Editing a nanobody against a Stenotrophomonas DUF1064 protein

The starting design is a nanobody modelled against a DUF1064 domain-containing protein from Stenotrophomonas, with its CDRs and part of its framework covering a patch of strands and loops. All structures and binding effects here are computed, and none has been measured.

Target: MNKTEARYAQYLDALKTAGEVDWWAFESVKLRLAKRAWFTVDFVVRYVDGHIELHEVKGRKGERYWAEEDAKLKVKFAAESFPFWRVKVVWPGAGGVWREELF

Starting nanobody: QVQLQESGGGLVQPGGSLTLSCAASGYGYEYLIMGWFRQAPGKENEGVAAIEVFNGRTTYADSVKGRFTISRDNAKDTVYLRMNSLKPEDTAIYYCASLSRHLSGNRADLYWGQGTQVTVSS

Co-folded model of the target and the binder:
């Protein structure tokens, strides 16, 4: 778990304390994108209403997030291959506010 | 750990109906999402339908909306796929899948069944 992922885990714990998140796990789900091509999602998150999301944490780059071209393609491909599994990219924004992009 | 057993596949004529079942078993797990994927010969695996176990929310691929219905029997840890108005392009091996969490840890894993064949042919 890198520094940004650790901050996000603390944020998820705060959401648990606030009664919004029921449970989360780190690096538990591997999605097969193709033969010998895998994508390990950073977080699985269950909200108190039972809704499940997969969250991928990225570092901040200006108003957006930093990701290499092939990493962006992997997230997009995973979201298209598993359309029922809500996949979000999350990153720290200005003022310590977490930002998100739904795929 | 989690075992998924599909049943109910078979041969059916176009326009016909079929219901698939998937029974889940495994100690020390809680099911988060259960659903169906399919793979036709020479094609990639595609998601068909899924149900979020706690809230019952369902989602469907556009190609099956209005024809397929996913449901779950909470008492039996069994998910069903009722398939109506079947077409030749629905021919595939149908796989049950479950995103399940370990009750004794901070972990979730994706489990797959062995598949059941559905053939839609005249």
């Amino acid at each position: 778990m890198n520094k940004t992922e650790a901050r996000y885990a603390q944020y998820l714990d705060a959401l648990k304390t606030a009664g919004e998140v029921d449970w989360w796990a780190f690096e538990s789900v591997k999605l097969r994108l193709a033969k010998r091509a895998w994508f390990t999602v950073d977080f699985v998150v269950r909200y108190v209403d039972g809704h499940i999301e997969l969250h991928e944490v990225k570092g901040r780059k200006g108003e957006r997030y930093w990701a290499e071209e092939d990493a962006k393609l992997k997230v997009k491909f995973a979201a298209e291959s598993f359309p029922f599994w809500r996949v979000k990219v999350v990153w720290p924004g200005a003022g310590g506010v977490w930002r998100e992009e739904l795929f | 750990q989690v075992q998924l057993q599909e049943s109910g596949g078979g041969l059916v004529q176009p326009g016909g109906s079929l219901t698939l079942s998937c029974a889940a078993s495994g100690y020390g797990y809680e099911y988060l999402i259960m659903g169906w994927f399919r793979q036709a010969p020479g094609k990639e695996n595609e998601g068909v339908a899924a149900i979020e176990v706690f809230n019952g929310r369902t989602t469907y691929a556009d190609s099956v909306k209005g024809r397929f219905t996913i449901s779950r029997d909470n008492a039996k840890d069994t998910v069903y796929l009722r398939m109506n108005s079947l077409k030749p392009e629905d021919t595939a091996i149908y796989y049950c899948a479950s995103l399940s969490r370990h009750l004794s840890g901070n972990r979730a894993d994706l489990y797959w069944g062995q598949g059941t064949q559905v053939t839609v042919s005249s």

Numbering is sequential along each chain. The nanobody's Phe37, Ala50, Thr59 and Leu110 rest against an aromatic cluster formed by target Phe82, Phe84 and Trp85. CDR1 meets target Arg46 and Ile52, CDR2 reaches the target's Asp49–Gly50 turn, and CDR3 lies over target Trp23 and Ser28. Each variant is built on and compared with the best design so far, called the template. Edited positions are always the nanobody's.

The first variant is Y29F/F54L. Tyr29 in CDR1 has no stable contact, while Phe54 in CDR2 lies against target Asp49 and Gly50. The pair is predicted to bind better and becomes the template. Phe29 stays free, Leu54 touches only Gly50, and the nanobody's Glu52 gains a hydrogen bond to the backbone of target Ile52. A smaller side chain may let CDR2 settle closer.

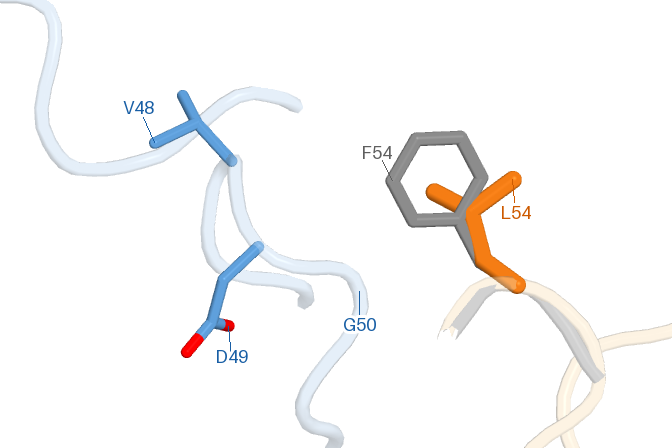
F54L beside target Val48, Asp49 and Gly50, with the old side chain gray, the new one orange and target residues blue. Dashes in these pictures mark polar contacts in a single prediction; a bond that most other predictions lack is treated as absent in the text.

E30Q/A108N alters the salt bridge from Glu30 to target Arg46, along with Ala108 in CDR3, which sits on target Trp23 and hydrogen-bonds through its backbone to Ser28. This variant ranks far worse, with no reliable pose. Asparagine may be too large where the backbone comes so close, though the lost charge cannot be excluded.

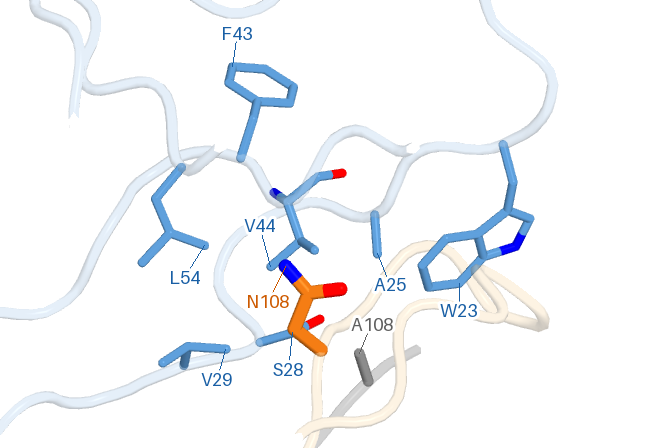
A108N laid onto the template's pose, near target Trp23, Ser28 and Val29.

In I33L/R101L, Ile33 of CDR1 starts against target Ile52 and Trp85, and Arg101 of CDR3 lies on target Trp23, near the like-charged Arg46. Predicted affinity decreases. Both leucines keep the packing, and the nanobody's Leu32 and Asn106 add contacts with target Trp23 and Trp24, respectively, so the contacts do not explain the drop.

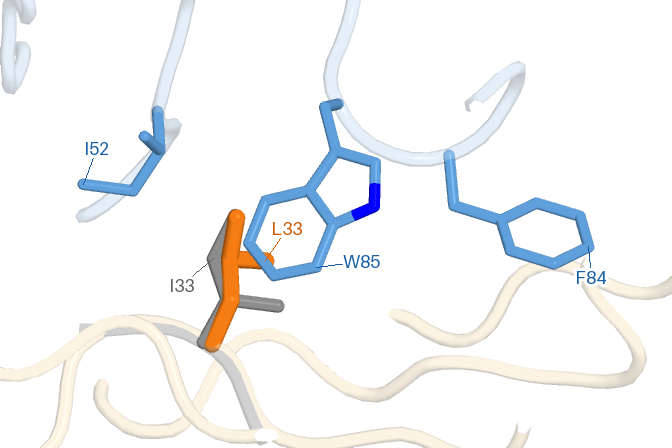
I33L with target Ile52, Phe84 and Trp85.

Next is E52S/L110E. Glu52 hydrogen-bonds to target His51 and the Ile52 backbone, and Leu110 in CDR3 leans on target Trp85. The variant underperforms badly in silico. Ser52 only grazes target Gly50, while Glu110 brushes Trp85 and nearby residues. Serine is probably too short for the hydrogen bonds, and a carboxylate is a poor partner for an aromatic face.

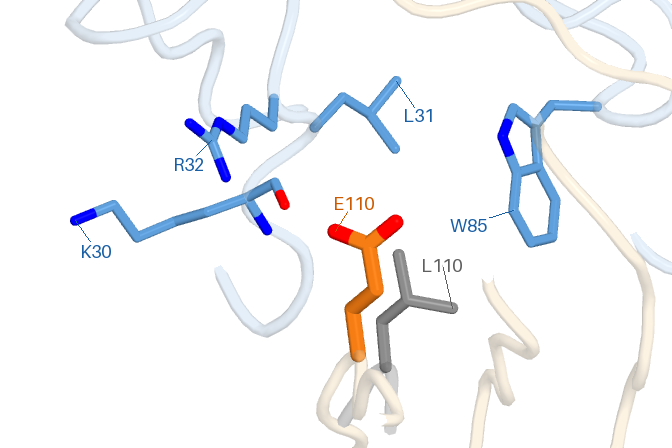
L110E with target Lys30, Leu31, Arg32 and Trp85.

I33V/D109Q shortens Ile33, which touches target Ile52 and Trp85, and neutralizes Asp109, which just reaches target Ser28. The pair is predicted to be neutral, so the template stays. Val33 trades Trp85 for target Phe84, and Gln109 remains peripheral, suggesting that the charge there is dispensable.

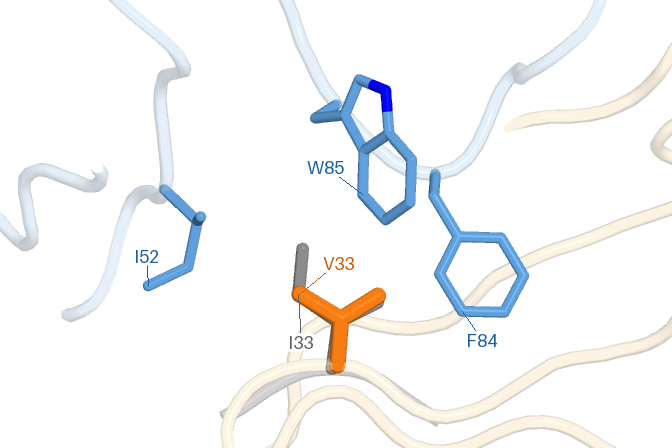
I33V with target Ile52, Phe84 and Trp85.

R101F/D109L puts hydrophobic residues in place of Arg101, on target Trp23, and Asp109, at the edge of target Ser28. It is predicted to bind much worse, and no dependable pose emerges. Arginine's flexible, cationic side chain may suit the tryptophan better than phenylalanine does, or CDR3 may need a polar residue at 109.

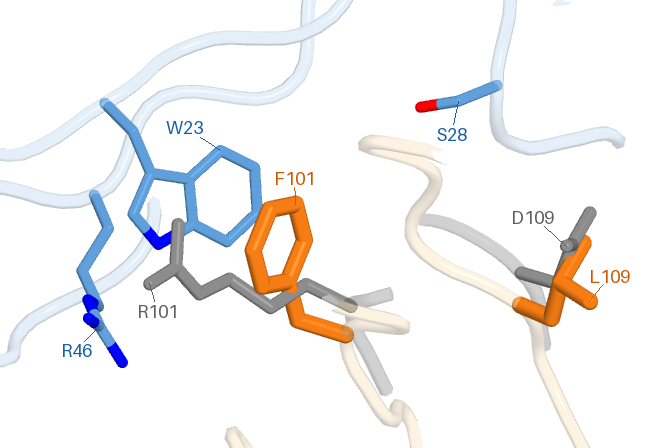
R101F and D109L with target Trp23, Ser28 and Arg46.

I33L/R57E again changes the contact with target Ile52 and Trp85, and reverses the charge of Arg57 in CDR2, which lies near target Arg86. It ranks about the same and is not kept. Leu33 retains only Trp85, and Glu57 skims target His51. Since I33L is tolerated here, R101L is the likelier cause of the earlier decline.

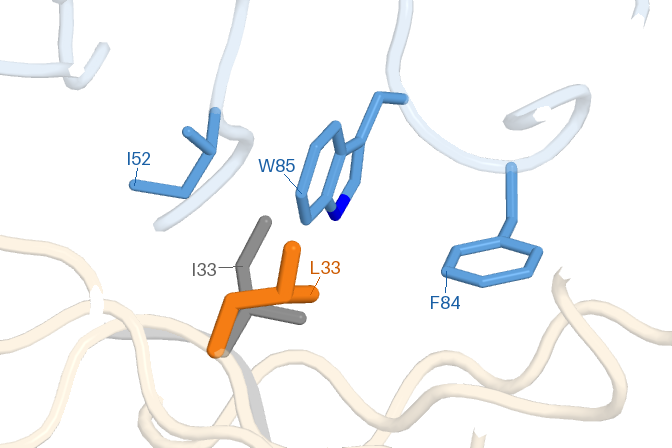
I33L in this variant, with target Ile52, Phe84 and Trp85.

E52T/A108Y replaces Glu52, bonded to target His51 and Ile52, and Ala108, set against target Trp23 and Ser28. Predicted affinity decreases sharply, and the complex cannot be placed with confidence. Threonine probably lacks glutamate's reach, and tyrosine may crowd the snug site at 108. Either could be enough.

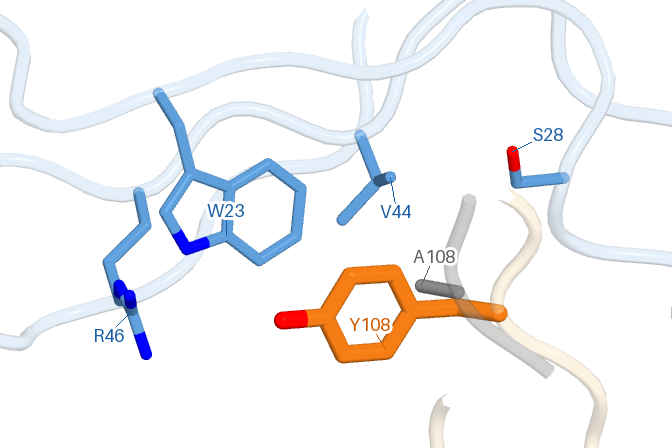
A108Y with target Trp23, Ser28, Val44 and Arg46.

I33S/G105P/A108G changes Ile33 on target Ile52 and Trp85, Gly105 at the fringe of target Trp23, and Ala108 on Trp23 and Ser28. It outperforms the template in silico and replaces it. Ser33 hydrogen-bonds to Trp85, Pro105 makes no lasting contact, and Gly108 keeps the backbone bond to Ser28. The nanobody's Leu32, Asn55 and Leu99 gain packing on target Trp23, Gly50 and Val29, respectively. Smaller side chains may allow a closer fit, and proline may stiffen CDR3, but no edit can be credited alone.

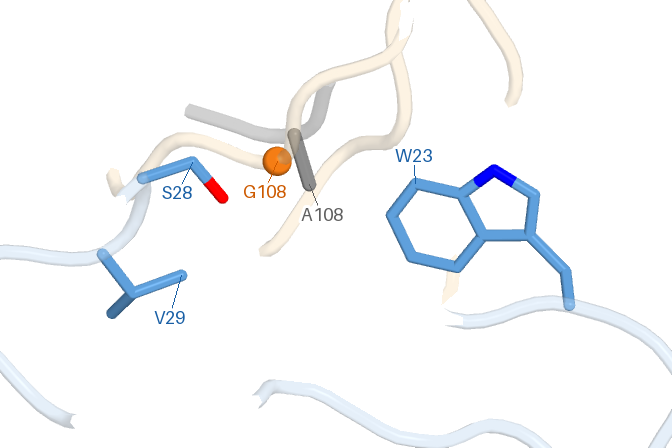
A108G with target Trp23, Ser28 and Val29.

S33V/T59W swaps Ser33, hydrogen-bonded to target Trp85, and Thr59 in CDR2, which rests on target Phe84. The combination is predicted to be strongly deleterious. Val33 touches target Ile52, Phe84 and Trp85 but cannot make the hydrogen bond, and Trp59 spreads onto target Pro83. Glu52 and Asn55 in the nanobody each lose a contact, so the added bulk may displace CDR2.

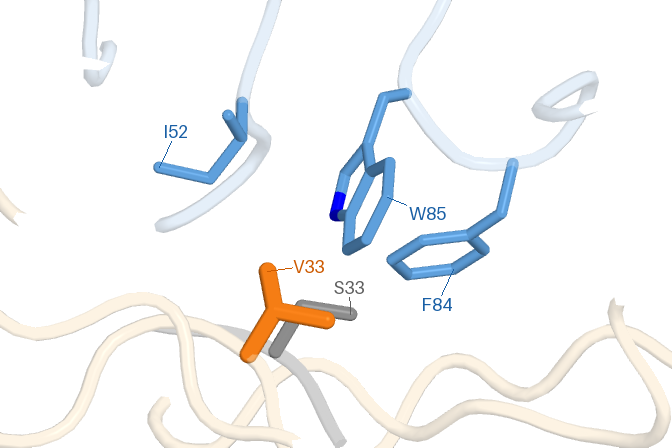
S33V with target Ile52, Phe84 and Trp85.

In N55S/R57K/L110Q, Asn55 starts out bonded to the backbone of target Asp49, Arg57 now forms a salt bridge with that same aspartate, and Leu110 sits on target Trp85. The variant ranks much worse. Ser55 and Lys57 both lose their links to Asp49, while Gln110 still meets Trp85. Weaker anchoring at the turn and a polar group against the tryptophan could both contribute.

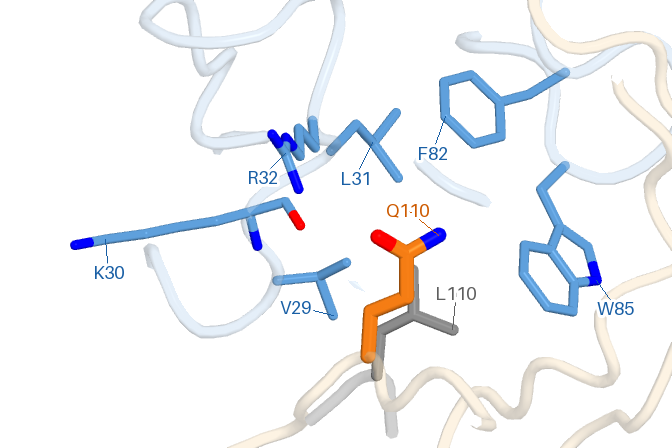
L110Q with target Val29, Leu31, Phe82 and Trp85.

E30D/R57T edits two salt bridges, Glu30 to target Arg46 and Arg57 to target Asp49. Predicted affinity increases, making this the new template. Neither new residue holds a steady contact, and the nanobody's Glu52 loses its hydrogen bond to target His51, so the contacts do not account for the gain. Exposed salt bridges often contribute little, and this result shifts suspicion in E30Q/A108N toward position 108.

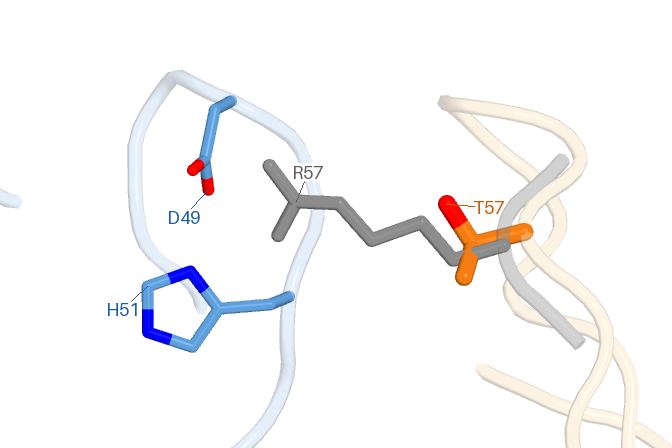
R57T with target Asp49 and His51.

N106E/G108E brings acids into CDR3, where Asn106 hydrogen-bonds to target Trp23 and the Trp24 backbone, and Gly108 bonds to target Ser28. It is predicted to bind far worse, without a trustworthy pose. Glutamate lacks asparagine's side-chain hydrogen-bond donor, and position 108 again seems short of room.

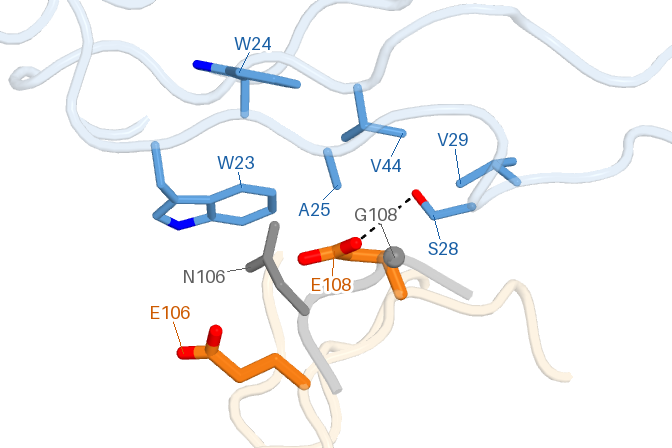
N106E and G108E with target Trp23, Trp24, Ser28 and Val29.

R107K/L110F changes Arg107, in light contact with target Trp23, Ala25 and Ser28, and Leu110 on target Trp85. This pair underperforms in silico. Lys107 touches the same residues just as lightly, and Phe110 extends to target Leu31 and Phe82. The broader contact does not explain a loss, though the ring may fit less comfortably than leucine.

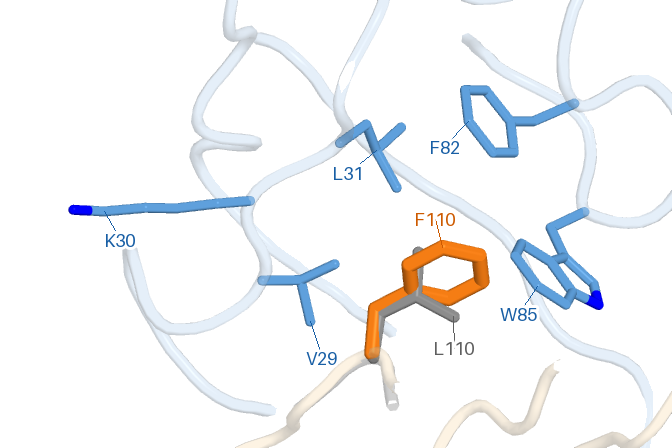
L110F with target Leu31, Phe82 and Trp85.

N55H/D109V replaces Asn55, which meets the target's Asp49 backbone and Gly50, and Asp109, loosely beside target Ser28 and Val29. It ranks far worse and yields no credible pose. Histidine may not reproduce asparagine's bond at the turn, and valine, like leucine before it, may be unsuitable at 109.

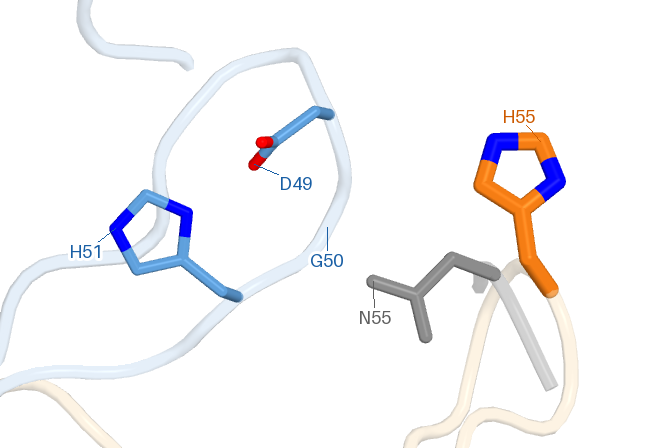
N55H laid onto the template's pose, near target Asp49, Gly50 and His51.

E52Y/R107Y puts tyrosine in place of Glu52, which touches target His51 and bonds to the Ile52 backbone, and of Arg107, which skirts target Trp23, Ala25 and Ser28. The edits are predicted to be deleterious. Tyr52 packs against His51 and Ile52 but bonds to the target's Phe84 backbone instead, and Tyr107 rests on Ser28. The nanobody's Asn55 loses its packing on target Gly50, hinting that CDR2 has shifted.

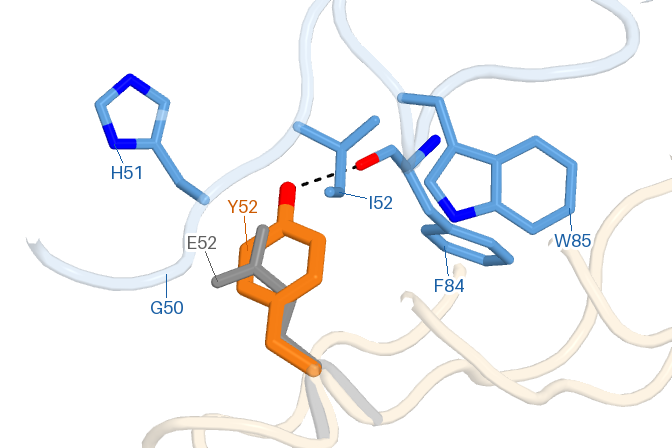
E52Y with target His51, Ile52, Phe84 and Trp85.

The best design overall carries Y29F/E30D/I33S/F54L/R57T/G105P/A108G. It has a confidently modelled interface and is predicted to bind far better than the start.

Final nanobody: QVQLQESGGGLVQPGGSLTLSCAASGYGFDYLSMGWFRQAPGKENEGVAAIEVLNGTTTYADSVKGRFTISRDNAKDTVYLRMNSLKPEDTAIYYCASLSRHLSPNRGDLYWGQGTQVTVSS

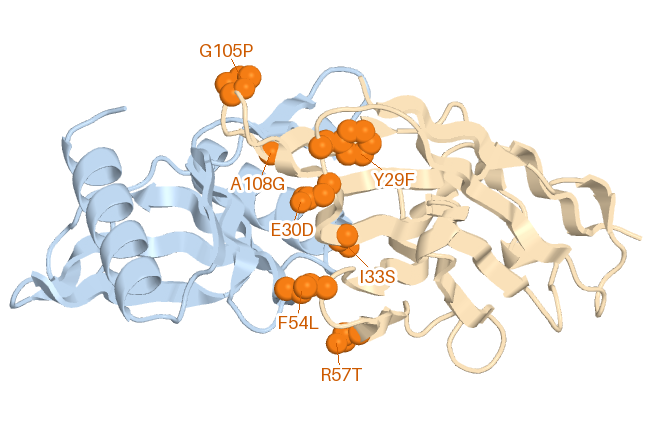
The final complex, with the target pale blue, the nanobody pale orange and side chains that differ from the start as orange spheres.

Because the edits come in groups, preferences at single positions are inferences. Against the target's Phe82, Phe84 and Trp85, the predictions favor a hydrophobic surface made of the nanobody's Phe37, Ala50, Leu99, Leu110 and Trp112, with a small hydrogen-bonding serine at 33 and a compact threonine at 59. Along target Asp49 to Ile52, they favor Glu52 and Asn55 bonding to the backbone, with Leu54 alongside. Around target Trp23 and Ser28, they favor Leu32 and Arg101 for packing, Asn106 for hydrogen bonds, and glycine or alanine at 108 so the backbone can approach.

The predictions argue against anything larger at 108, polar or aromatic replacements for Leu110, hydrophobic residues at 101 or 109, and the substitutions tried at 52 and 55. Salt bridges from 30 and 57 appear optional. Overall, they favor close fit and well-placed hydrogen bonds over larger side chains that simply touch more of the target.